# Mutating a nanobody against a DUF6881 protein

The surface that the nanobody covered on its target, a DUF6881 domain-containing protein from Naumannella halotolerans, combined hydrophobic side chains from strands and a helix with loops offering backbone groups and acidic residues. All structures and binding effects described here were computed, and none was measured.

Target sequence: MAKANHYIRVRWIHEYEELPVELYSELDSQGWELRKVEVFAGGRSQAADAYGGAGDTRLGGEPVLPIDEIALDPQFKPEFVDRREFEDAWRCARRSVARWAS

Starting nanobody: QVQLVESGGGLVQPGGSLRLSCAASGSIFRISILGWYRQAPGKQRELVAHINILENTVYADSVKGRFTISRDNAKNTVYLQMNSLKPEDTAVYYCNEERYIEDDDGNVVPDGYNSWGQGTQVTVSS

Numbering runs sequentially along each chain, without an antibody numbering scheme. In the starting model, the binder's CDR2 lay across the hydrophobic patch, with L54 against target V10, L23, I70 and F76. From CDR1, R30 formed a salt bridge with target E69, and I31 met target L72. CDR3 reached the target loop containing P74 and Q75.

Every mutation was made in the binder. Each mutant was built from and compared with the incumbent, the best design up to that point.

## Mutant 1: L34M

L34M left predicted affinity essentially unchanged. Neither leucine nor methionine at this CDR1 position made lasting contact with the target, which probably explains why the exchange mattered little. Binder V108 lost its contact with target I13, and the starting design remained the incumbent.

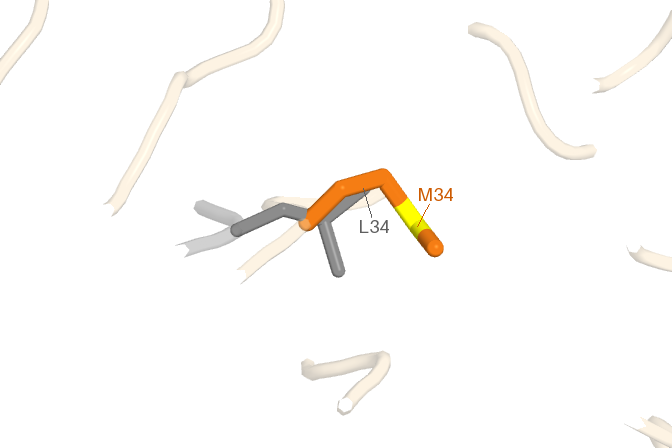
L34M, with no target residue near enough to draw; close-ups show old side chains in gray, new ones in orange and target residues in blue. Each close-up shows one of several predicted models, with close polar atoms joined by dashes; the text follows the consensus of the predictions, so the two can differ.

## Mutant 2: R30L/Y100M

With R30L/Y100M, predicted affinity was much lower, and the binder could not be placed reliably. R30 had rested against target L65 while pairing with E69, and Y100 in CDR3 had lain against target Q75. Leucine cannot form a salt bridge and methionine has no aromatic ring, so either mutation could have been responsible. Both were discarded.

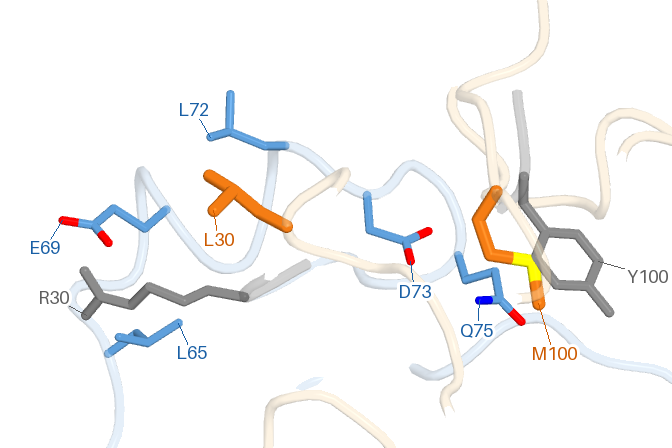
R30L/Y100M superimposed on the earlier pose, with target L65, E69, L72, D73 and Q75.

## Mutant 3: E102Y

E102Y was expected to hurt binding greatly, and no dependable complex emerged. The CDR3 glutamate had only grazed target P74 and K77, so direct contacts explained little. Its negative charge may have suited the nearby lysine or supported the loop's shape. Glutamate was retained.

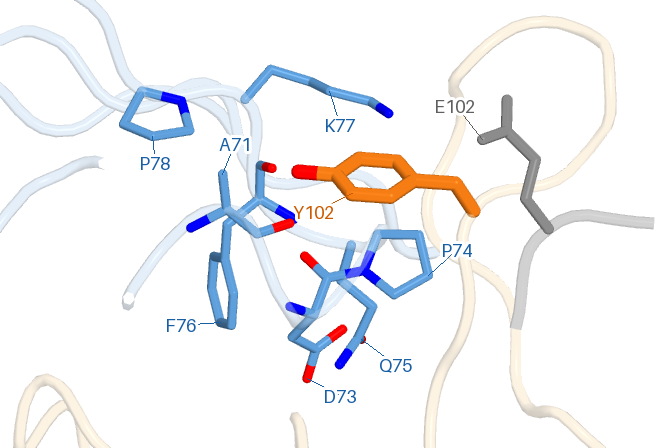
E102Y overlaid on the earlier pose, near target P74, Q75, F76 and K77.

## Mutant 4: V58A/Y100A

Predicted affinity fell sharply for V58A/Y100A, which was rejected with its binding position unresolved. V58 in CDR2 had touched target L19, and Y100 had touched target Q75. Alanine offers only a methyl group, so the mutant plausibly gave up packing at both sites, although their contributions could not be separated.

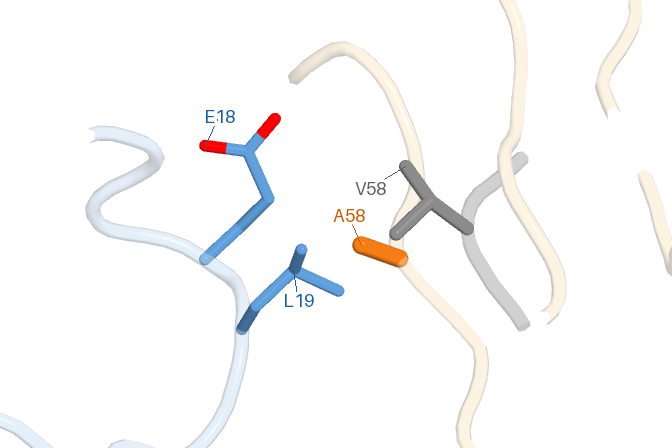
V58A beside target E18 and L19.

## Mutant 5: Y100F

Y100F made no appreciable difference to predicted affinity. Phenylalanine lay against target Q75 as tyrosine had, suggesting that the hydroxyl was dispensable. A close approach between the like charges of binder E55 and target E62 also disappeared, without evident benefit. The incumbent stood.

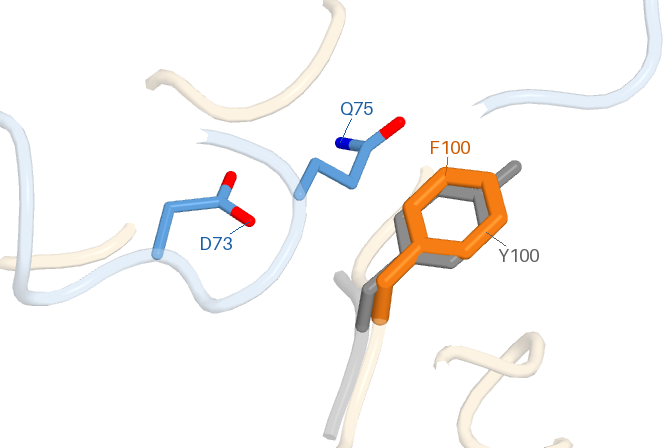
Y100F with target D73 and Q75.

## Mutant 6: N56V

N56V gave higher predicted affinity. The CDR2 asparagine had contacted target W12 and hydrogen-bonded to target E38. Valine gave up that bond, kept W12 and added target P20. Tryptophan and proline both present nonpolar rings, so a small hydrophobic side chain apparently suited the site better. A hydrogen bond can be worth little when both partners must shed water to form it. This mutant became the incumbent, and V56 was carried forward.

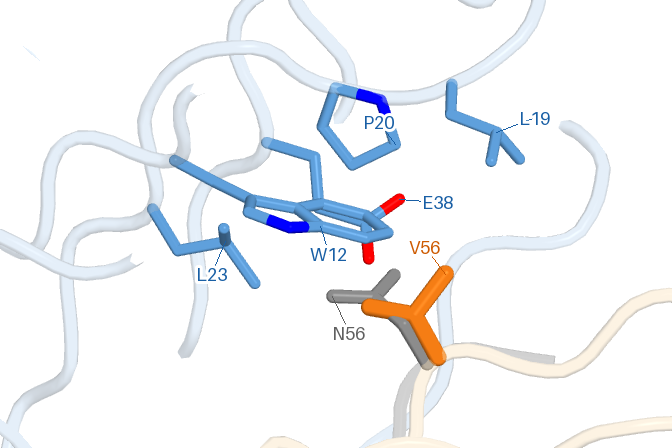
N56V among target W12, L19, P20, L23 and E38.

## Mutant 7: I53M

For I53M, predicted affinity was far lower, and the model settled on no trustworthy arrangement. In the incumbent, this CDR2 isoleucine sat against target F76. Methionine is also hydrophobic, though longer and more flexible, and the old contact alone did not explain so large a loss. The mutant was set aside.

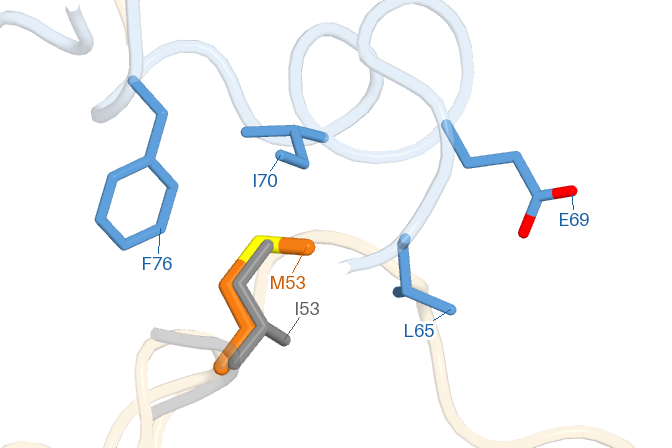
I53M placed on the earlier pose, with target L65, E69, I70 and F76.

## Mutant 8: L34M

L34M, now combined with V56, was expected neither to help nor to hurt. Position 34 again had no persistent target partner. Elsewhere, binder E102 gained contact with target P74, while binder N52 drew away from target W12 and F76, and binder V108 from target I13. These shifts had little net effect, and L34 stayed.

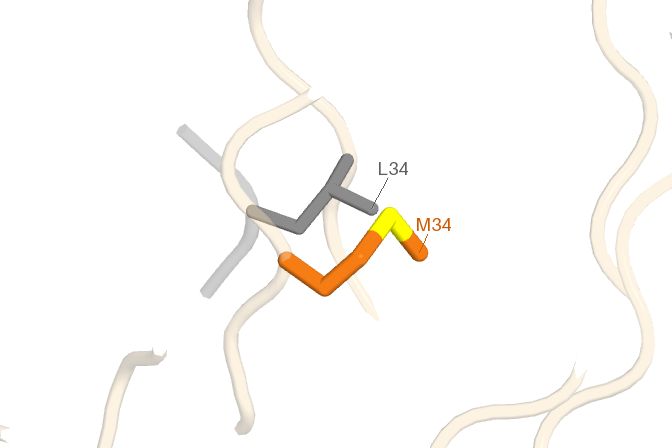
L34M, with no target residue within drawing range.

## Mutant 9: E55N/Y100V

Predicted affinity held about level with E55N/Y100V. E55 in CDR2 had lain along target G60, G61 and E62, hydrogen-bonding to the backbone of the last two. Asparagine kept the G60 contact and the bond to E62. V100 touched target P74 as well as Q75, and the backbone of binder L54 gained a hydrogen bond to target K36. Gains and losses may have balanced, and neither mutation was adopted.

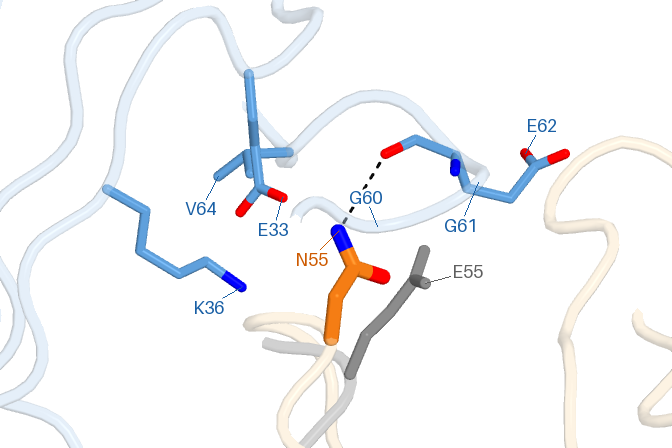
E55N near target K36, G60, G61 and E62.

## Mutant 10: I53S/V58K

I53S/V58K was expected to hurt severely and yielded no credible complex. The original side chains had made nonpolar contacts, I53 with target F76 and V58 with target L19. A small polar serine and a charged lysine were plausibly poor substitutes, but the loss could not be assigned to either. The incumbent was unchanged.

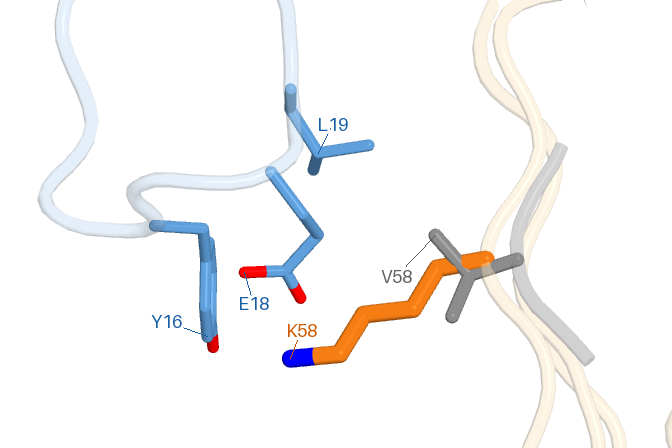
V58K next to target Y16, E18 and L19.

## Mutant 11: E102V

E102V brought much lower predicted affinity, leaving the binder's placement uncertain. Like tyrosine, valine removed the charge from a residue that had only brushed target P74 and K77. Similar results from such different shapes suggested that the acidic group mattered more than side-chain size. E102 was kept.

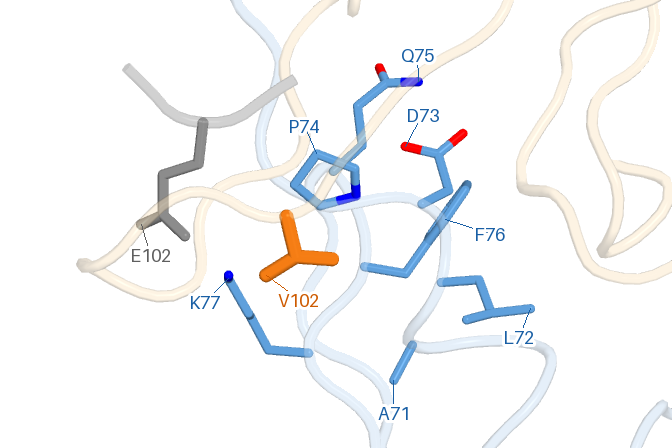
E102V superimposed on the earlier pose, with target D73, P74, Q75 and K77.

## Mutant 12: L54I/E102R

Predicted affinity was far lower for L54I/E102R, which had no reliable binding geometry and was dropped. L54 had nestled among target V10, L23, I70 and F76, where isoleucine, branching nearer the backbone, might fit differently. However, E102R reversed the charge near target K77 at an already sensitive position, so the mutant did not establish whether L54I was tolerated.

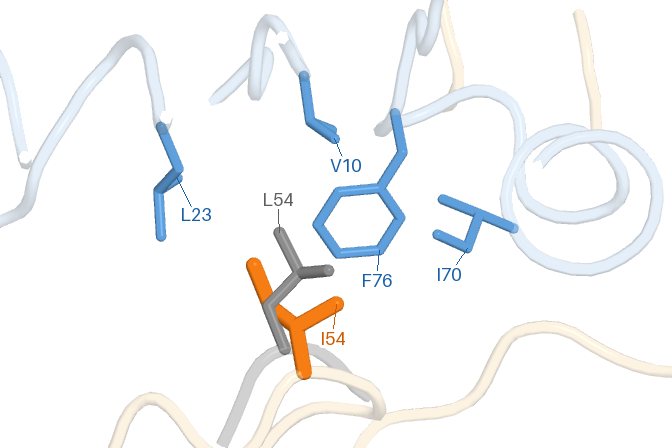
L54I overlaid on the earlier pose, among target V10, L23, I70 and F76.

## Mutant 13: E102Y

E102Y, this time alongside V56, was again expected to hurt greatly. The glutamate's light contact with target P74 and K77 gave way to a complex that could not be modelled with confidence. The CDR2 improvement had evidently not made this CDR3 residue expendable, and the incumbent remained.

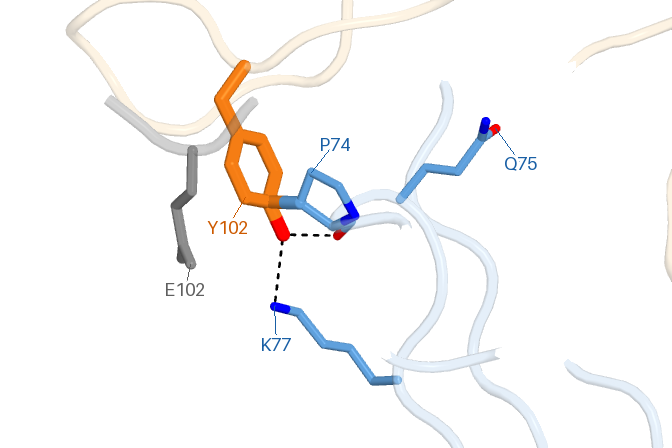
E102Y beside target P74, Q75 and K77.

## Mutant 14: E55R/Y100L

With E55R/Y100L, predicted affinity dropped steeply and the docking became uncertain. Arginine might seem a good partner for target E62, but E55 had bonded to the backbone of G61 and E62, where a longer, positive side chain may not fit. Leucine also removed the ring beside target Q75. Either mutation could have done the damage, and neither was kept.

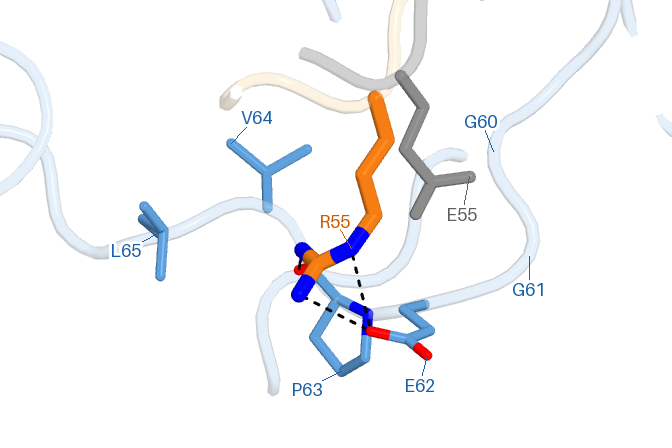
E55R along the target stretch from G60 to L65.

## Mutant 15: Y100V

Y100V alone gave lower predicted affinity and was rejected. Valine still touched target Q75, and binder E102 gained contact with target P74, so no lost partner accounted for the decline. Given the neutral result with phenylalanine, a broad aromatic face probably served this site better. The comparison with E55N/Y100V also suggested that N55 had offset the cost of valine.

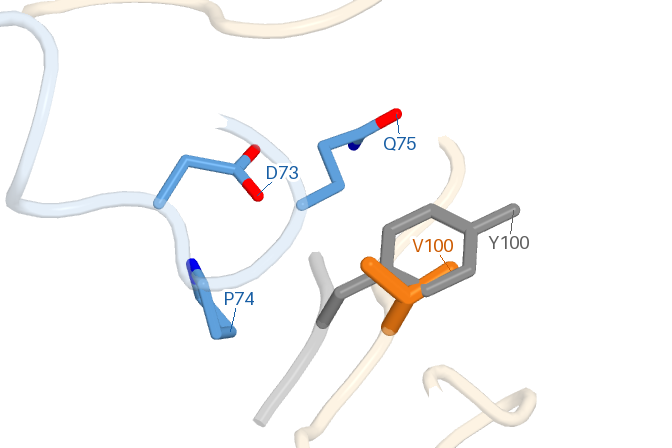
Y100V with target D73, P74 and Q75.

## Mutant 16: E102D/V108T

E102D/V108T was expected to hurt. Aspartate kept the charge and a faint contact with target P74 but no longer reached K77. In the same loop, V108 had contacted target I13, P74 and Q75, whereas the more polar threonine retained only P74. The salt bridge from binder R30 to target E69 was lost too. The mutant was discarded, although its decline was milder than those of mutants lacking an acid at 102.

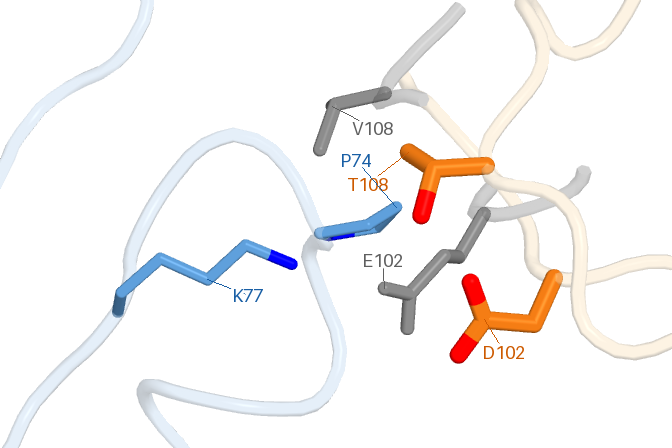
E102D/V108T with target P74 and K77, the old binder superimposed on the new pose.

## Mutant 17: I33K/I53M

Predicted affinity was much higher with I33K/I53M. Methionine kept the isoleucine's contact with target F76 and also reached I70 and D73. In CDR1, I33 had skimmed target Q75, while K33 had no consistent target partner. Binder E102 gained contact with target P74, and the contacts of binder N52 with target W12 and F76, and of binder V108 with target I13, fell away.

Because I53M alone had been expected to hurt greatly in the same background, its wider reach could not be the whole explanation. Lysine may have altered the neighboring loops or complemented the acidic target from a distance, but the contacts did not show how, and I33K was never tried alone. Both mutations were carried into the new incumbent.

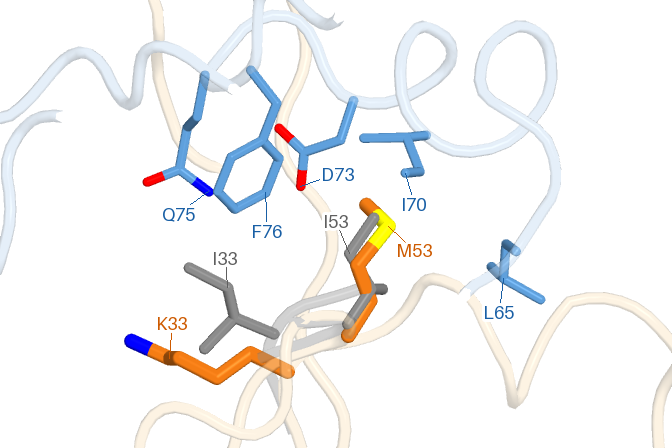
I33K/I53M with target L65, I70, D73, Q75 and F76.

## Mutant 18: N52F

N52F lowered predicted affinity. The CDR2 asparagine had made only marginal contact with target W12 and F76, whereas phenylalanine engaged W12, Y16 and L19. Binder S32 and K33 gained hydrogen bonds to target D73 and Y16, respectively, and binder M53 reached target L65. However, binder R30, I31 and L54 lost their respective contacts with target L65, L72 and L23. The bulky ring apparently shifted the binder at the expense of established packing, and N52 was retained.

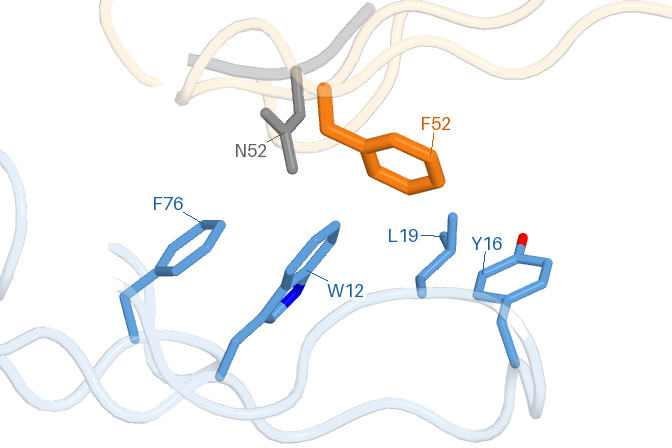
N52F among target W12, Y16, L19 and F76.

## Mutant 19: M53F/V108T

M53F/V108T was expected to hurt heavily, with no convincing bound arrangement. M53 had fitted against target I70, D73 and F76, where a rigid ring may have been too bulky. Threonine added polarity where V108 had met target P74 and Q75. Their effects could not be separated, and the incumbent stood.

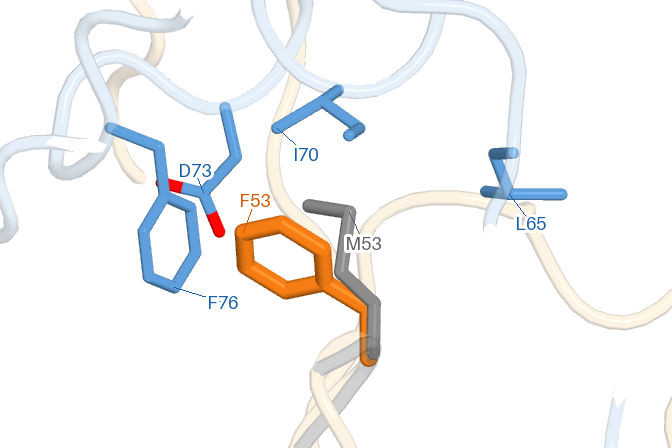
M53F placed on the earlier pose, with target L65, I70, D73 and F76.

## The I33K/I53M/N56V design

The best design overall was mutant 17, carrying I33K/I53M/N56V. Its predicted affinity was far higher than that of the starting nanobody, and its interface was modelled with confidence. The framework contributed too: binder K64 formed a salt bridge with target D56, and the backbone of binder N73 hydrogen-bonded to target E62.

Final nanobody: QVQLVESGGGLVQPGGSLRLSCAASGSIFRISKLGWYRQAPGKQRELVAHINMLEVTVYADSVKGRFTISRDNAKNTVYLQMNSLKPEDTAVYYCNEERYIEDDDGNVVPDGYNSWGQGTQVTVSS

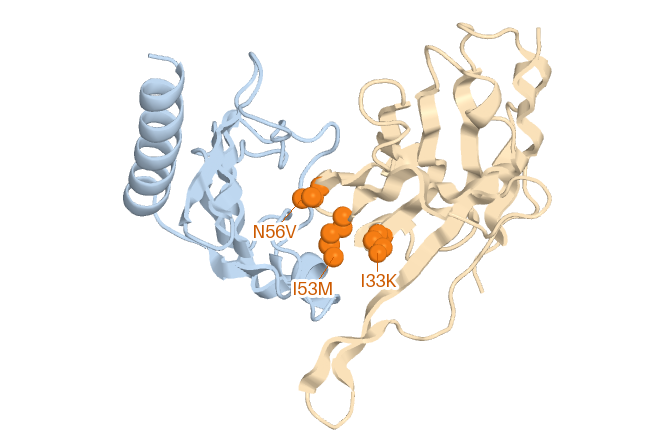
The final complex, with the target in pale blue, the binder in pale orange and the mutated side chains as orange spheres.

## What the predictions favored

The predictions favored a hydrophobic CDR2 at the center of the interface: L54 against target V10, L23, I70 and F76, V56 against target W12 and P20, and V58 against target L19. Methionine at 53 was favored only together with K33. Around this center, the best model had R30 paired with target E69, I31 against target L72, and E55 bonded to the target backbone at G61 and E62, where asparagine also appeared acceptable.

In CDR3, they favored an aromatic residue at 100 beside target Q75, glutamate at 102 despite its sparse contacts, and probably valine at 108 against target P74 and Q75. Position 34 accepted leucine or methionine equally.

The clearest mutations to avoid were those removing the acid at 102, placing phenylalanine at 52, or introducing M53 or V100 alone. Paired mutations argued less firmly against a polar or aromatic residue at 53, a very small or charged one at 58, arginine at 55, and losing the arginine at 30.